User: The target is the FlxA-like protein from Bordetella avium: MIIPPSGAHPYAGRLSGNKAEAQETGNEPTWQKVLRDLQRQLQMVMQQMERVRASSAAPEQKLQQLQALNNQAATIQAQIQKTLLAQAEQMRKAPA

The starting nanobody is: EVQLVESGGGLVQAGGSLRLSCVASGIDVSTSSMAWYRQPPGNERDWVATISGSWTIYADSVKGRFTVSRDNAKNTLYLQMNSLEPEDTATYYCWDFDSLIWGQGTLVTVSS

Here is the predicted structure of the unmutated complex.
């Protein structure tokens, strides 16, 4: 079950009978938007890794490029974890 | 306390250029992971670009036209916008991934 009142709704800025409000995500937390964008960024890095693997670059050059992209992916994954922790912390403090 | 203040927005003709600034306090821009977002009128806030350490990544819609850079002495993040199009009209925000703080935004209007 879901009882994440948080943040934006009247719960946060409010949950009301109709559904449109919940569906509006008028207070869909900035966290979710940031998380979706981080996931998009990670996806872009992973797609670039595939392009590098499929390219005609020399094998040593591919290795260097893939290592750099892997480091970028790791940074983005850490940012995702940090954002998830902040979201969870905000939910524990959300007013009822 | 962390604070981000954007500036440099304004009215500019299509094809023109504009540089936005985000002055930071309470964090070290040289080592932070930060991003630019924009919110077109009546639309949701969209990611534009991210800078972290020595790497940058851009949304496809701005790649090749926008460049993120830093001035570490002034603790300032920049967004250089070239070849502006009316679709770039938006309020631009900087975001810090470590402190999870938004700036207040600066409006860019691109006219035909």
């Amino acid at each position: 079950m879901i009882i994440p009142p948080s943040g934006a709704h009247p719960y946060a800025g409010r949950l009301s009978g109709n559904k449109a409000e919940a569906q509006e995500t008028g207070n869909e937390p900035t966290w979710q938007k940031v998380l979706r964008d981080l996931q998009r960024q990670l996806q872009m890095v992973m797609q670039q890794m595939e392009r590098v693997r499929a390219s005609s670059a020399a094998p040593e050059q591919k290795l260097q490029q893939l290592q750099a992209l892997n480091n970028q992916a790791a940074t983005i994954q850490a940012q995702i974890q940090k954002t998830l922790l902040a979201q969870a912390e905000q939910m524990r403090k959300a007013p009822a | 306390e962390v604070q981000l203040v954007e500036s440099g927005g304004g009215l500019v003709q299509a094809g023109g250029s504009l540089r936005l600034s985000c002055v930071a306090s309470g964090i070290d821009v040289s080592t932070s992971s930060m991003a630019w977002y924009r919110q077109p009128p009546g639309n949701e806030r969209d990611w534009v670009a991210t800078i972290s350490g020595s790497w940058t990544i851009y949304a496809d819609s701005v790649k090749g036209r926008f460049t993120v850079s830093r001035d570490n002495a002034k603790n300032t993040l920049y967004l250089q916008m070239n070849s502006l199009e009316p679709e770039d009209t938006a309020t631009y925000y900087c975001w810090d991934f470590d402190s999870l703080i938004w700036g207040q935004g600066t409006l860019v209007t691109v006219s035909s």

Where do they meet?

Advisor: The site is mostly helical, running along target Trp31, Val34, Asp37, Leu38, Gln41 and Met44, and along Gln72, Thr75, Ile76, Gln79 and Lys82. The nanobody uses both CDRs and framework, and numbering is sequential along each chain. All structures and binding effects here are predictions, not experimental findings.

User: The first trial makes F97H and D98H in the binder's CDR3. What happens?

Advisor: Phe97 rests on target Val34, Leu38 and Gln79, while the Asp98 backbone hydrogen-bonds to target Lys82. The pair ranks far lower, with no reliable placement. Histidine may be too polar for that patch, though either mutation could be responsible.

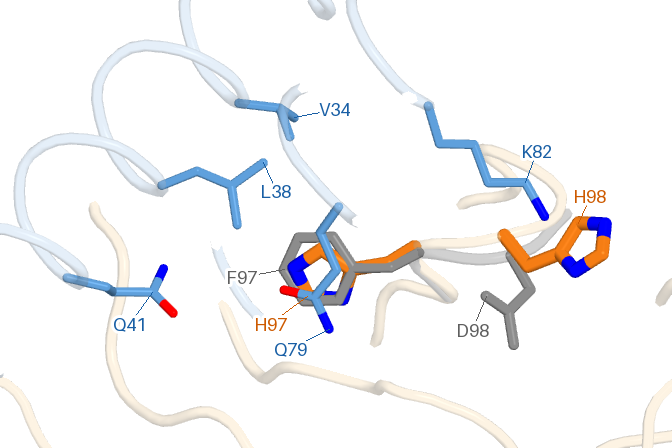
F97H and D98H overlaid on the earlier pose, with old side chains gray, new ones orange, and target Val34, Leu38, Gln41, Gln79 and Lys82 blue. Throughout, dashed lines are the polar contacts of just the one model drawn; some don't hold up in repeat predictions, and the text doesn't count them.

User: What about Y58D with F97W?

Advisor: Tyr58, in CDR2, only grazes target Met44, and Phe97 covers the patch just described. Predicted affinity rises, and both mutations enter the working design. The new residues keep the same partners. Binder Trp47 gains target Arg40 and Trp102 gains target Glu28, although Trp95 leaves target Val34 and Asp46 nears the like-charged target Asp37. Neither mutation can be credited alone.

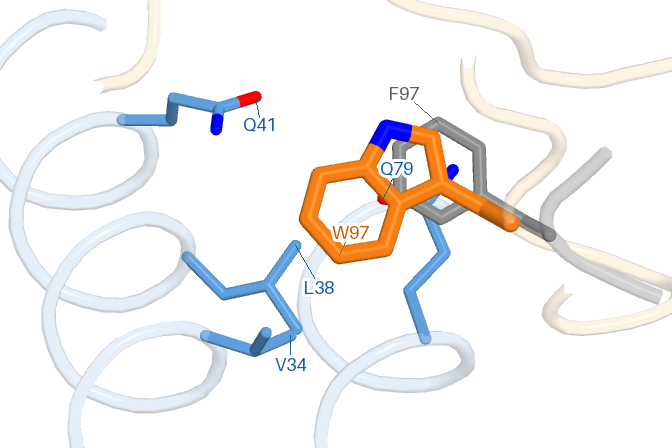
F97W beside target Val34, Leu38, Gln41 and Gln79.

User: And I57A with L100V?

Advisor: Ile57 in CDR2 leans on target Met44, and Leu100 in CDR3 on target Trp31. This variant is far inferior by the score and has no dependable pose. Shorter side chains probably leave hydrophobic surface uncovered.

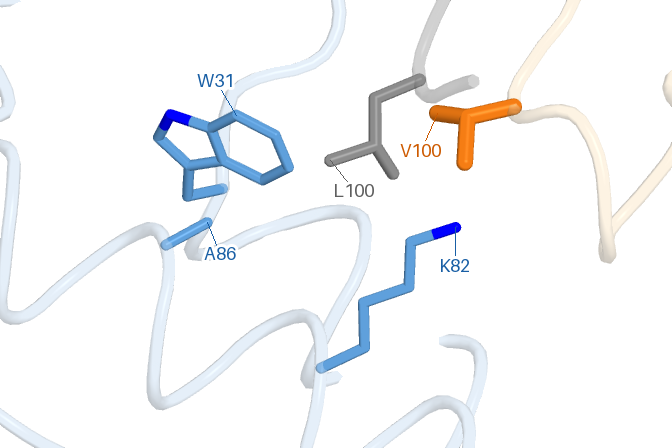
L100V beside target Trp31, Lys82 and Ala86.

User: Suppose those positions take I57E and L100D?

Advisor: The same contacts with target Met44 and Trp31 are at stake. Predicted affinity falls sharply, and the docking is uncertain. Burying carboxylates against nonpolar side chains is likely costly.

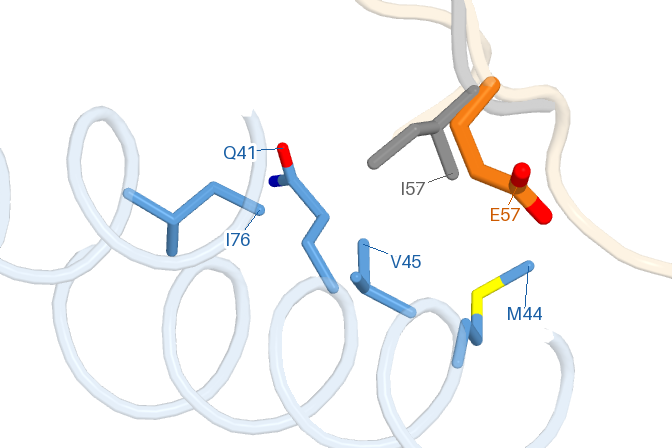
I57E overlaid on the earlier pose, with target Gln41, Met44, Val45 and Ile76.

User: What does W55D do?

Advisor: Trp55 in CDR2 spans target Gln72, Thr75 and Ile76. The mutation is predicted to weaken binding greatly, leaving no trustworthy pose. A small charged group presumably cannot replace the broad ring.

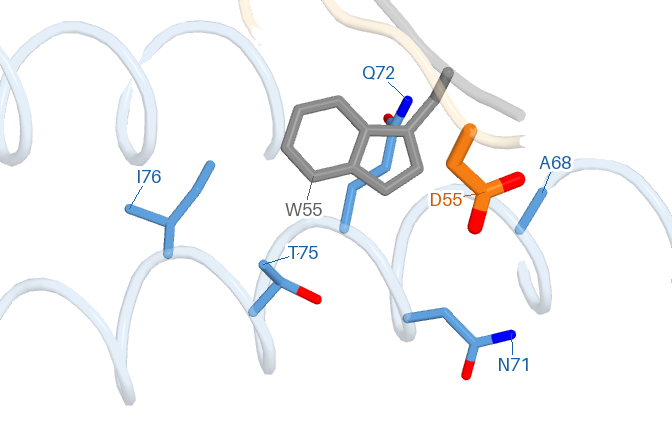
W55D beside target Ala68, Asn71, Gln72, Thr75 and Ile76.

User: And T50I?

Advisor: Thr50, also in CDR2, hydrogen-bonds to target Gln41. Isoleucine underperforms badly in silico, and the complex is poorly defined. Losing the hydroxyl, and with it that bond, is a plausible cause.

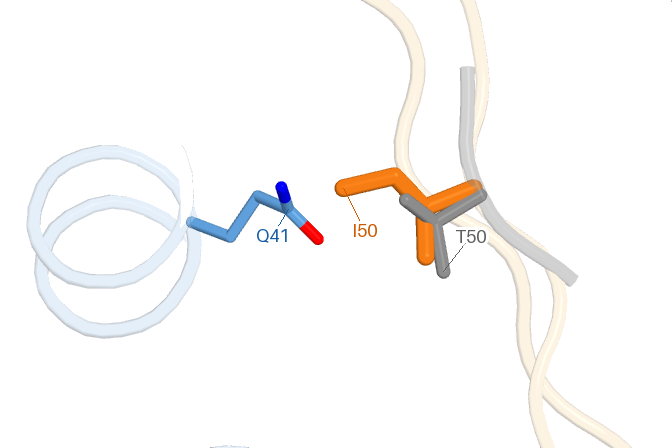
T50I overlaid on the earlier pose, with target Gln41.

User: How about T50L with W97V?

Advisor: Thr50 bonds to target Gln41, and Trp97 covers target Val34, Leu38 and Gln79. The pair ranks far lower, without a convincing pose. Leucine's side chain cannot hydrogen-bond and valine offers less surface, so both may contribute.

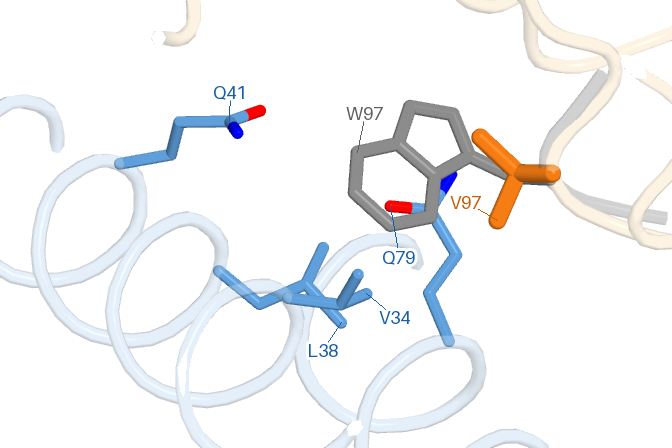
W97V overlaid on the earlier pose, with target Val34, Leu38, Gln41 and Gln79.

User: What comes of S52K with D58Y?

Advisor: These CDR2 residues make only light contact, Ser52 with target Thr75 and Asp58 with target Met44. Predicted affinity falls steeply, and no clear arrangement emerges. Lysine may fit poorly, or losing aspartate may matter; the contacts do not settle it.

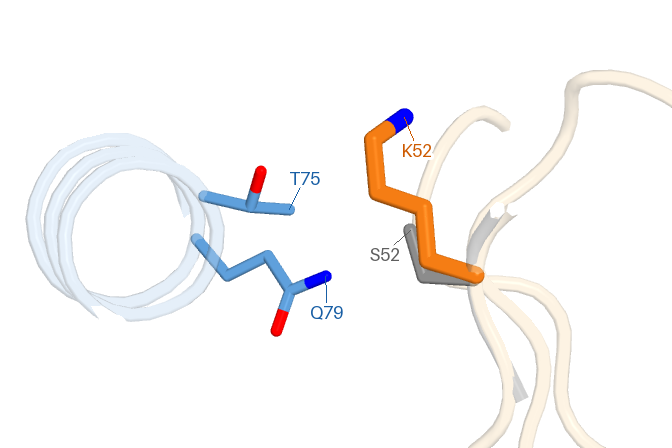
S52K overlaid on the earlier pose, with target Thr75 and Gln79.

User: And D58E with W97T?

Advisor: Asp58 brushes target Met44, while Trp97 lies across target Val34, Leu38 and Gln79. The result is inferior by the score. Glu58 stays peripheral, and Thr97 keeps only Gln79. Binder Ile57 gains target Gln41 and Trp95 regains Val34, apparently without compensating for one or both mutations.

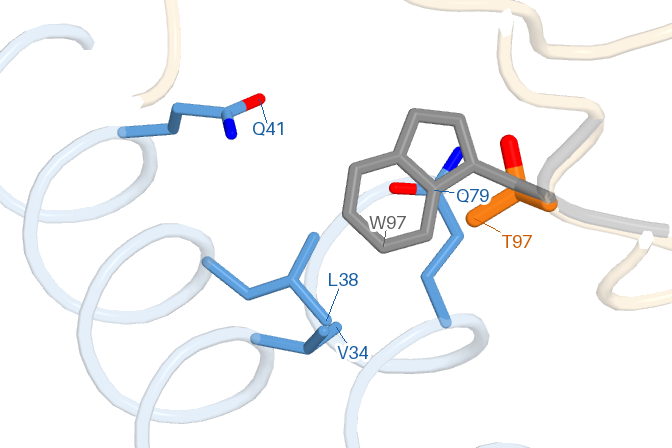
W97T beside target Val34, Leu38, Gln41 and Gln79.

User: What about S52Y?

Advisor: Ser52 scarcely reaches target Thr75. Tyrosine is predicted to strengthen binding and joins the working design. It nestles against target Thr75 and Ile76 and hydrogen-bonds to Gln41, probably filling unused space. Binder Arg45, Ile57 and Trp95 also gain contacts, while Asp98 loses its backbone bond to target Lys82.

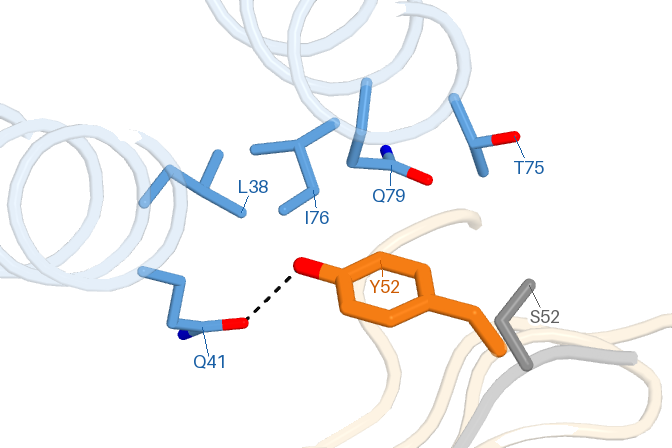
S52Y beside target Leu38, Gln41, Thr75, Ile76 and Gln79.

User: What if W97F restores the original residue?

Advisor: Trp97 sits on target Val34, Leu38 and Gln79. The variant ranks about level, so the working design keeps tryptophan. Phenylalanine touches the same three residues, suggesting the larger ring is dispensable. Binder Asp46 loses both a repulsive approach to target Asp37 and a salt bridge with target Arg40.

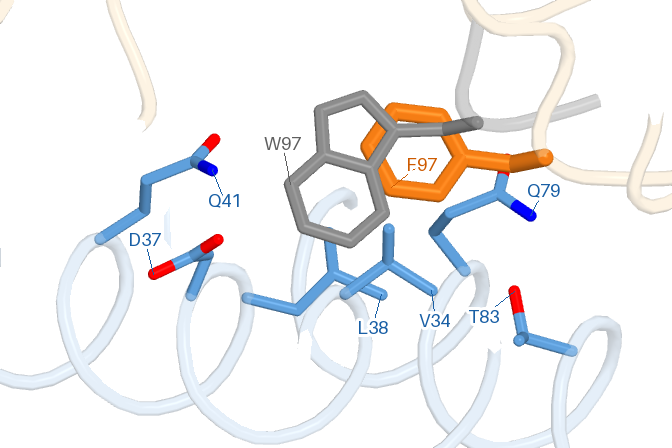
W97F beside target Val34, Asp37, Leu38, Gln41, Gln79 and Thr83.

User: And W55Y with D58G?

Advisor: Trp55 covers target Gln72, Thr75 and Ile76, and Asp58 skims target Met44. This pair underperforms heavily in silico. Tyr55 retains only Gln72, Gly58 remains marginal, and hydrogen bonds to target Lys33 and Gln79 disappear elsewhere. Reduced ring coverage is a likely cause, though glycine may also loosen the backbone.

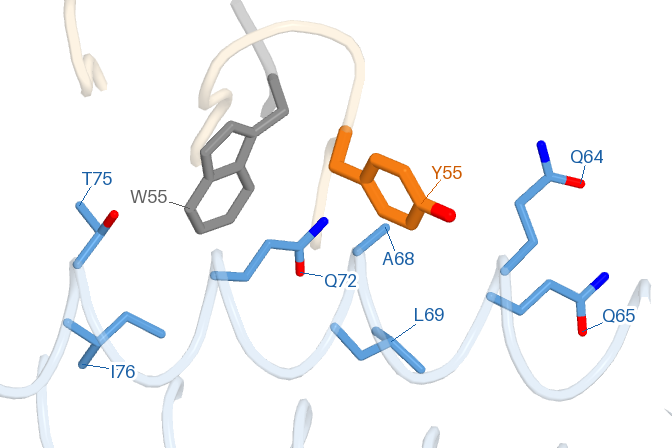
W55Y beside target Gln64, Gln65, Ala68, Leu69, Gln72, Thr75 and Ile76.

User: How does W97L fare?

Advisor: Trp97 still contacts target Val34, Leu38 and Gln79. Leucine is superior by the score and is carried forward. It touches only Gln79, adding a backbone hydrogen bond to it, while binder Ser33 and Asp98 lose theirs to that glutamine and Arg45 loses one to target Lys33. The smaller side chain may let the loop seat better despite less contact.

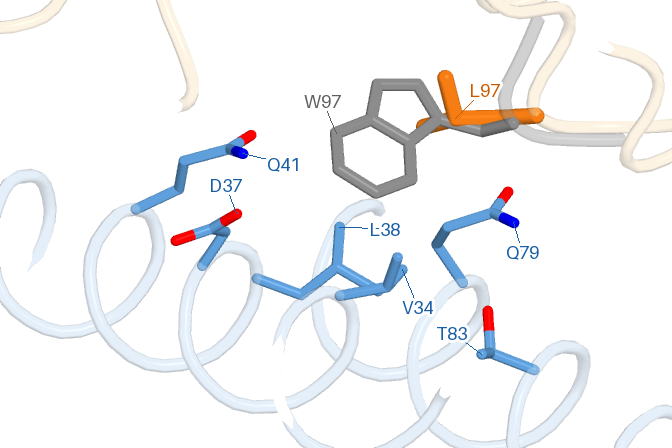
W97L beside target Val34, Asp37, Leu38, Gln41, Gln79 and Thr83.

User: What about Y52W with L97R?

Advisor: Tyr52 engages target Gln41, Thr75 and Ile76, and Leu97 holds target Gln79. The variant ranks far lower and cannot be placed reliably. Arginine's charge near a hydrophobic patch is one suspect, but this trial cannot separate the mutations.

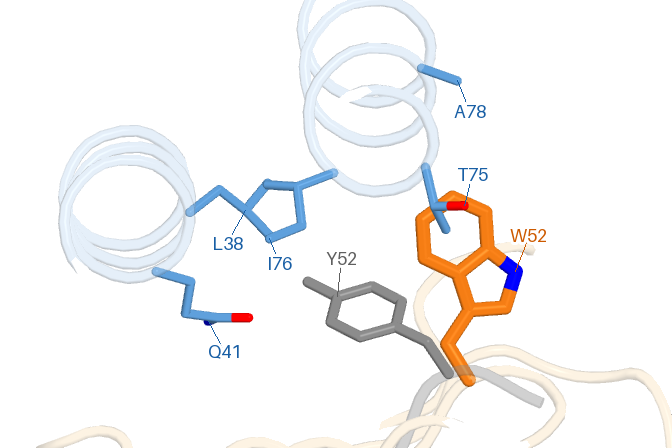
Y52W overlaid on the earlier pose, with target Leu38, Gln41, Thr75, Ile76 and Ala78.

User: And L97N?

Advisor: Leu97 lies against target Gln79 and bonds to it through the backbone. Predicted affinity falls a long way. Asn97 keeps the contact but loses the bond, and new links from binder Glu44 to target Lys33 and Asp98 to target Lys82 do not offset the change. This position seems to prefer nonpolar side chains.

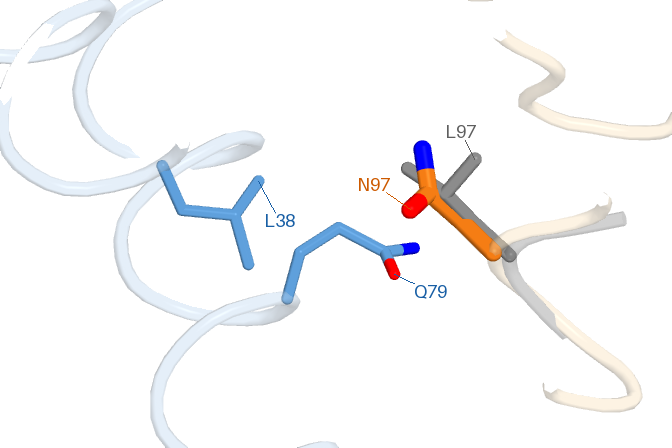
L97N beside target Leu38 and Gln79.

User: What does T50N do?

Advisor: Thr50 supplies a hydrogen bond to target Gln41. Asparagine ranks lower. It preserves that bond and presses against Gln41, but binder Asp46 loses its salt bridge with target Lys33. Given the isoleucine result, both polarity and compact shape probably matter here.

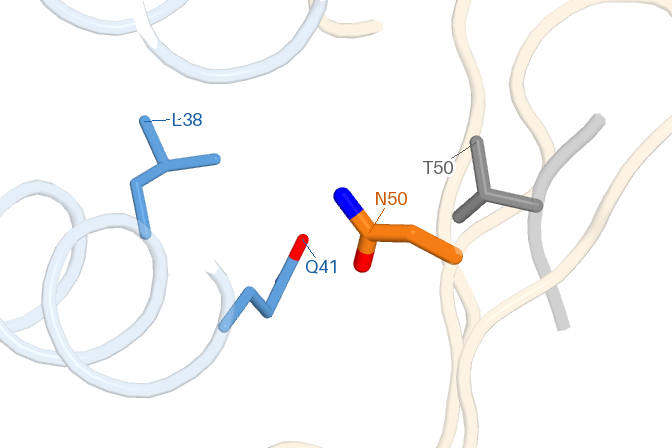
T50N beside target Leu38 and Gln41.

User: And D58I?

Advisor: Asp58 has just a glancing contact with target Met44. The mutation is predicted to weaken binding. Ile58 is equally peripheral, while binder Tyr52 gains target Gln79 and Leu100 gains target Ala86, so the contacts do not explain the decline.

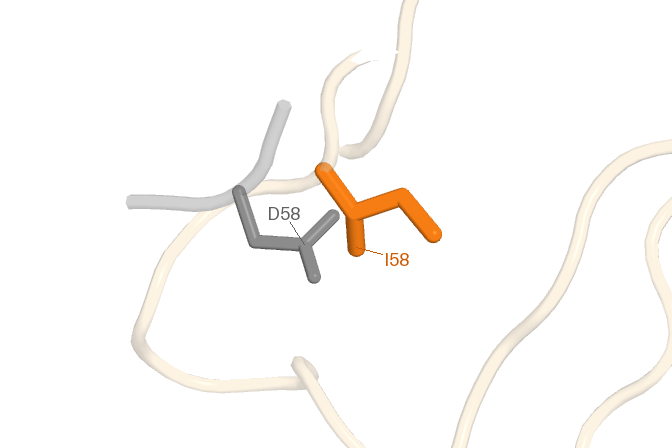
D58I, with no target residue close enough to be drawn.

User: What happens with D98N?

Advisor: In the working design, Asp98 forms a salt bridge with target Lys82. Asparagine is far inferior by the score. It finds no stable partner, the binder shifts, and its Asp46 loses the bridge to target Lys33. Since the two side chains are similar in size, charge is probably what counts.

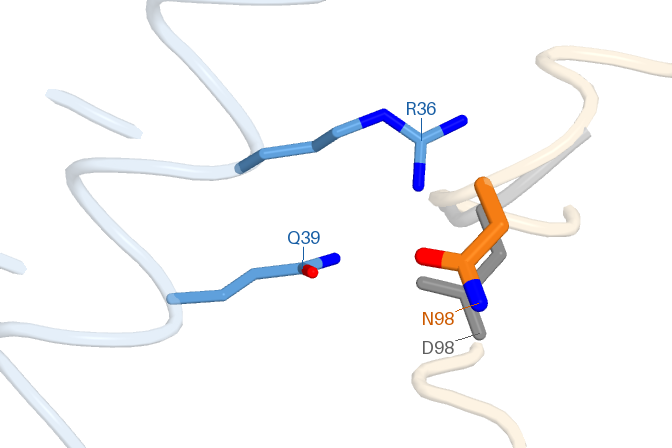
D98N with the old binder overlaid on the new pose, beside target Arg36 and Gln39.

User: And Y52W alone?

Advisor: Tyr52 bonds to target Gln41 and rests on Thr75 and Ile76. Predicted affinity is essentially unchanged, so tyrosine stays. Trp52 keeps those interactions and adds target Leu38 and Gln79 without evident benefit. This points to L97R as the likely problem in the earlier pair.

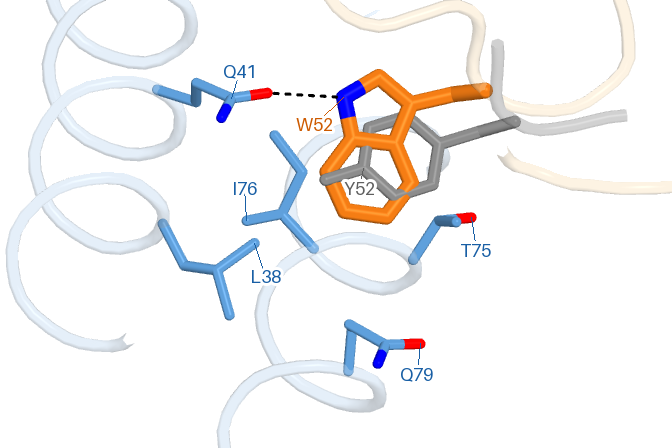
Y52W beside target Leu38, Gln41, Thr75, Ile76 and Gln79.

User: Which design is best overall?

Advisor: The one carrying S52Y, Y58D and F97L, which ranks far higher than the start and has a confidently predicted interface: EVQLVESGGGLVQAGGSLRLSCVASGIDVSTSSMAWYRQPPGNERDWVATIYGSWTIDADSVKGRFTVSRDNAKNTLYLQMNSLEPEDTATYYCWDLDSLIWGQGTLVTVSS

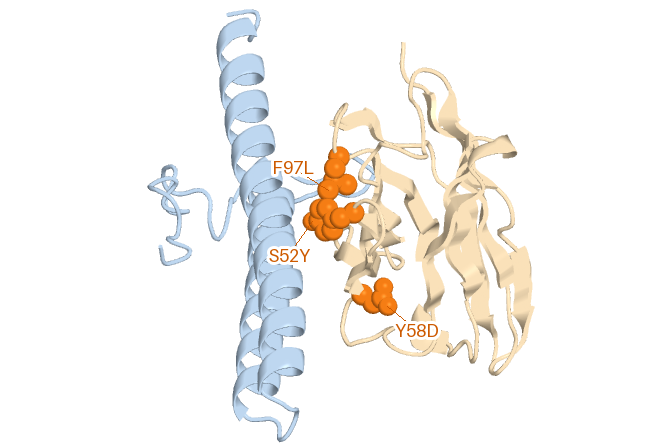
The final complex, with the target pale blue, the binder pale orange and side chains that differ from the start as orange spheres.

User: What does this target want from a binder?

Advisor: In CDR2, the predictions favor compact, polar Thr50 for target Gln41, a hydrogen-bonding aromatic at 52, and Trp55 over target Gln72, Thr75 and Ile76. Aspartate is preferred at 58, for unclear reasons. In CDR3, they favor leucine at 97 against target Gln79, ahead of tryptophan or phenylalanine, and a negative charge at 98 for target Lys82.

Hydrophobic Ile57 and Leu100 appear worth keeping for target Met44 and Trp31, although they are only changed together. Binder Tyr37, Arg45, Asp46, Trp47, Trp95 and Trp102 complete the modelled interface but are never varied. The predictions disfavor polar or charged side chains at 97, a small acid at 55, larger or nonpolar residues at 50, shrinking or charging 57 and 100 together, and neutralizing Asp98.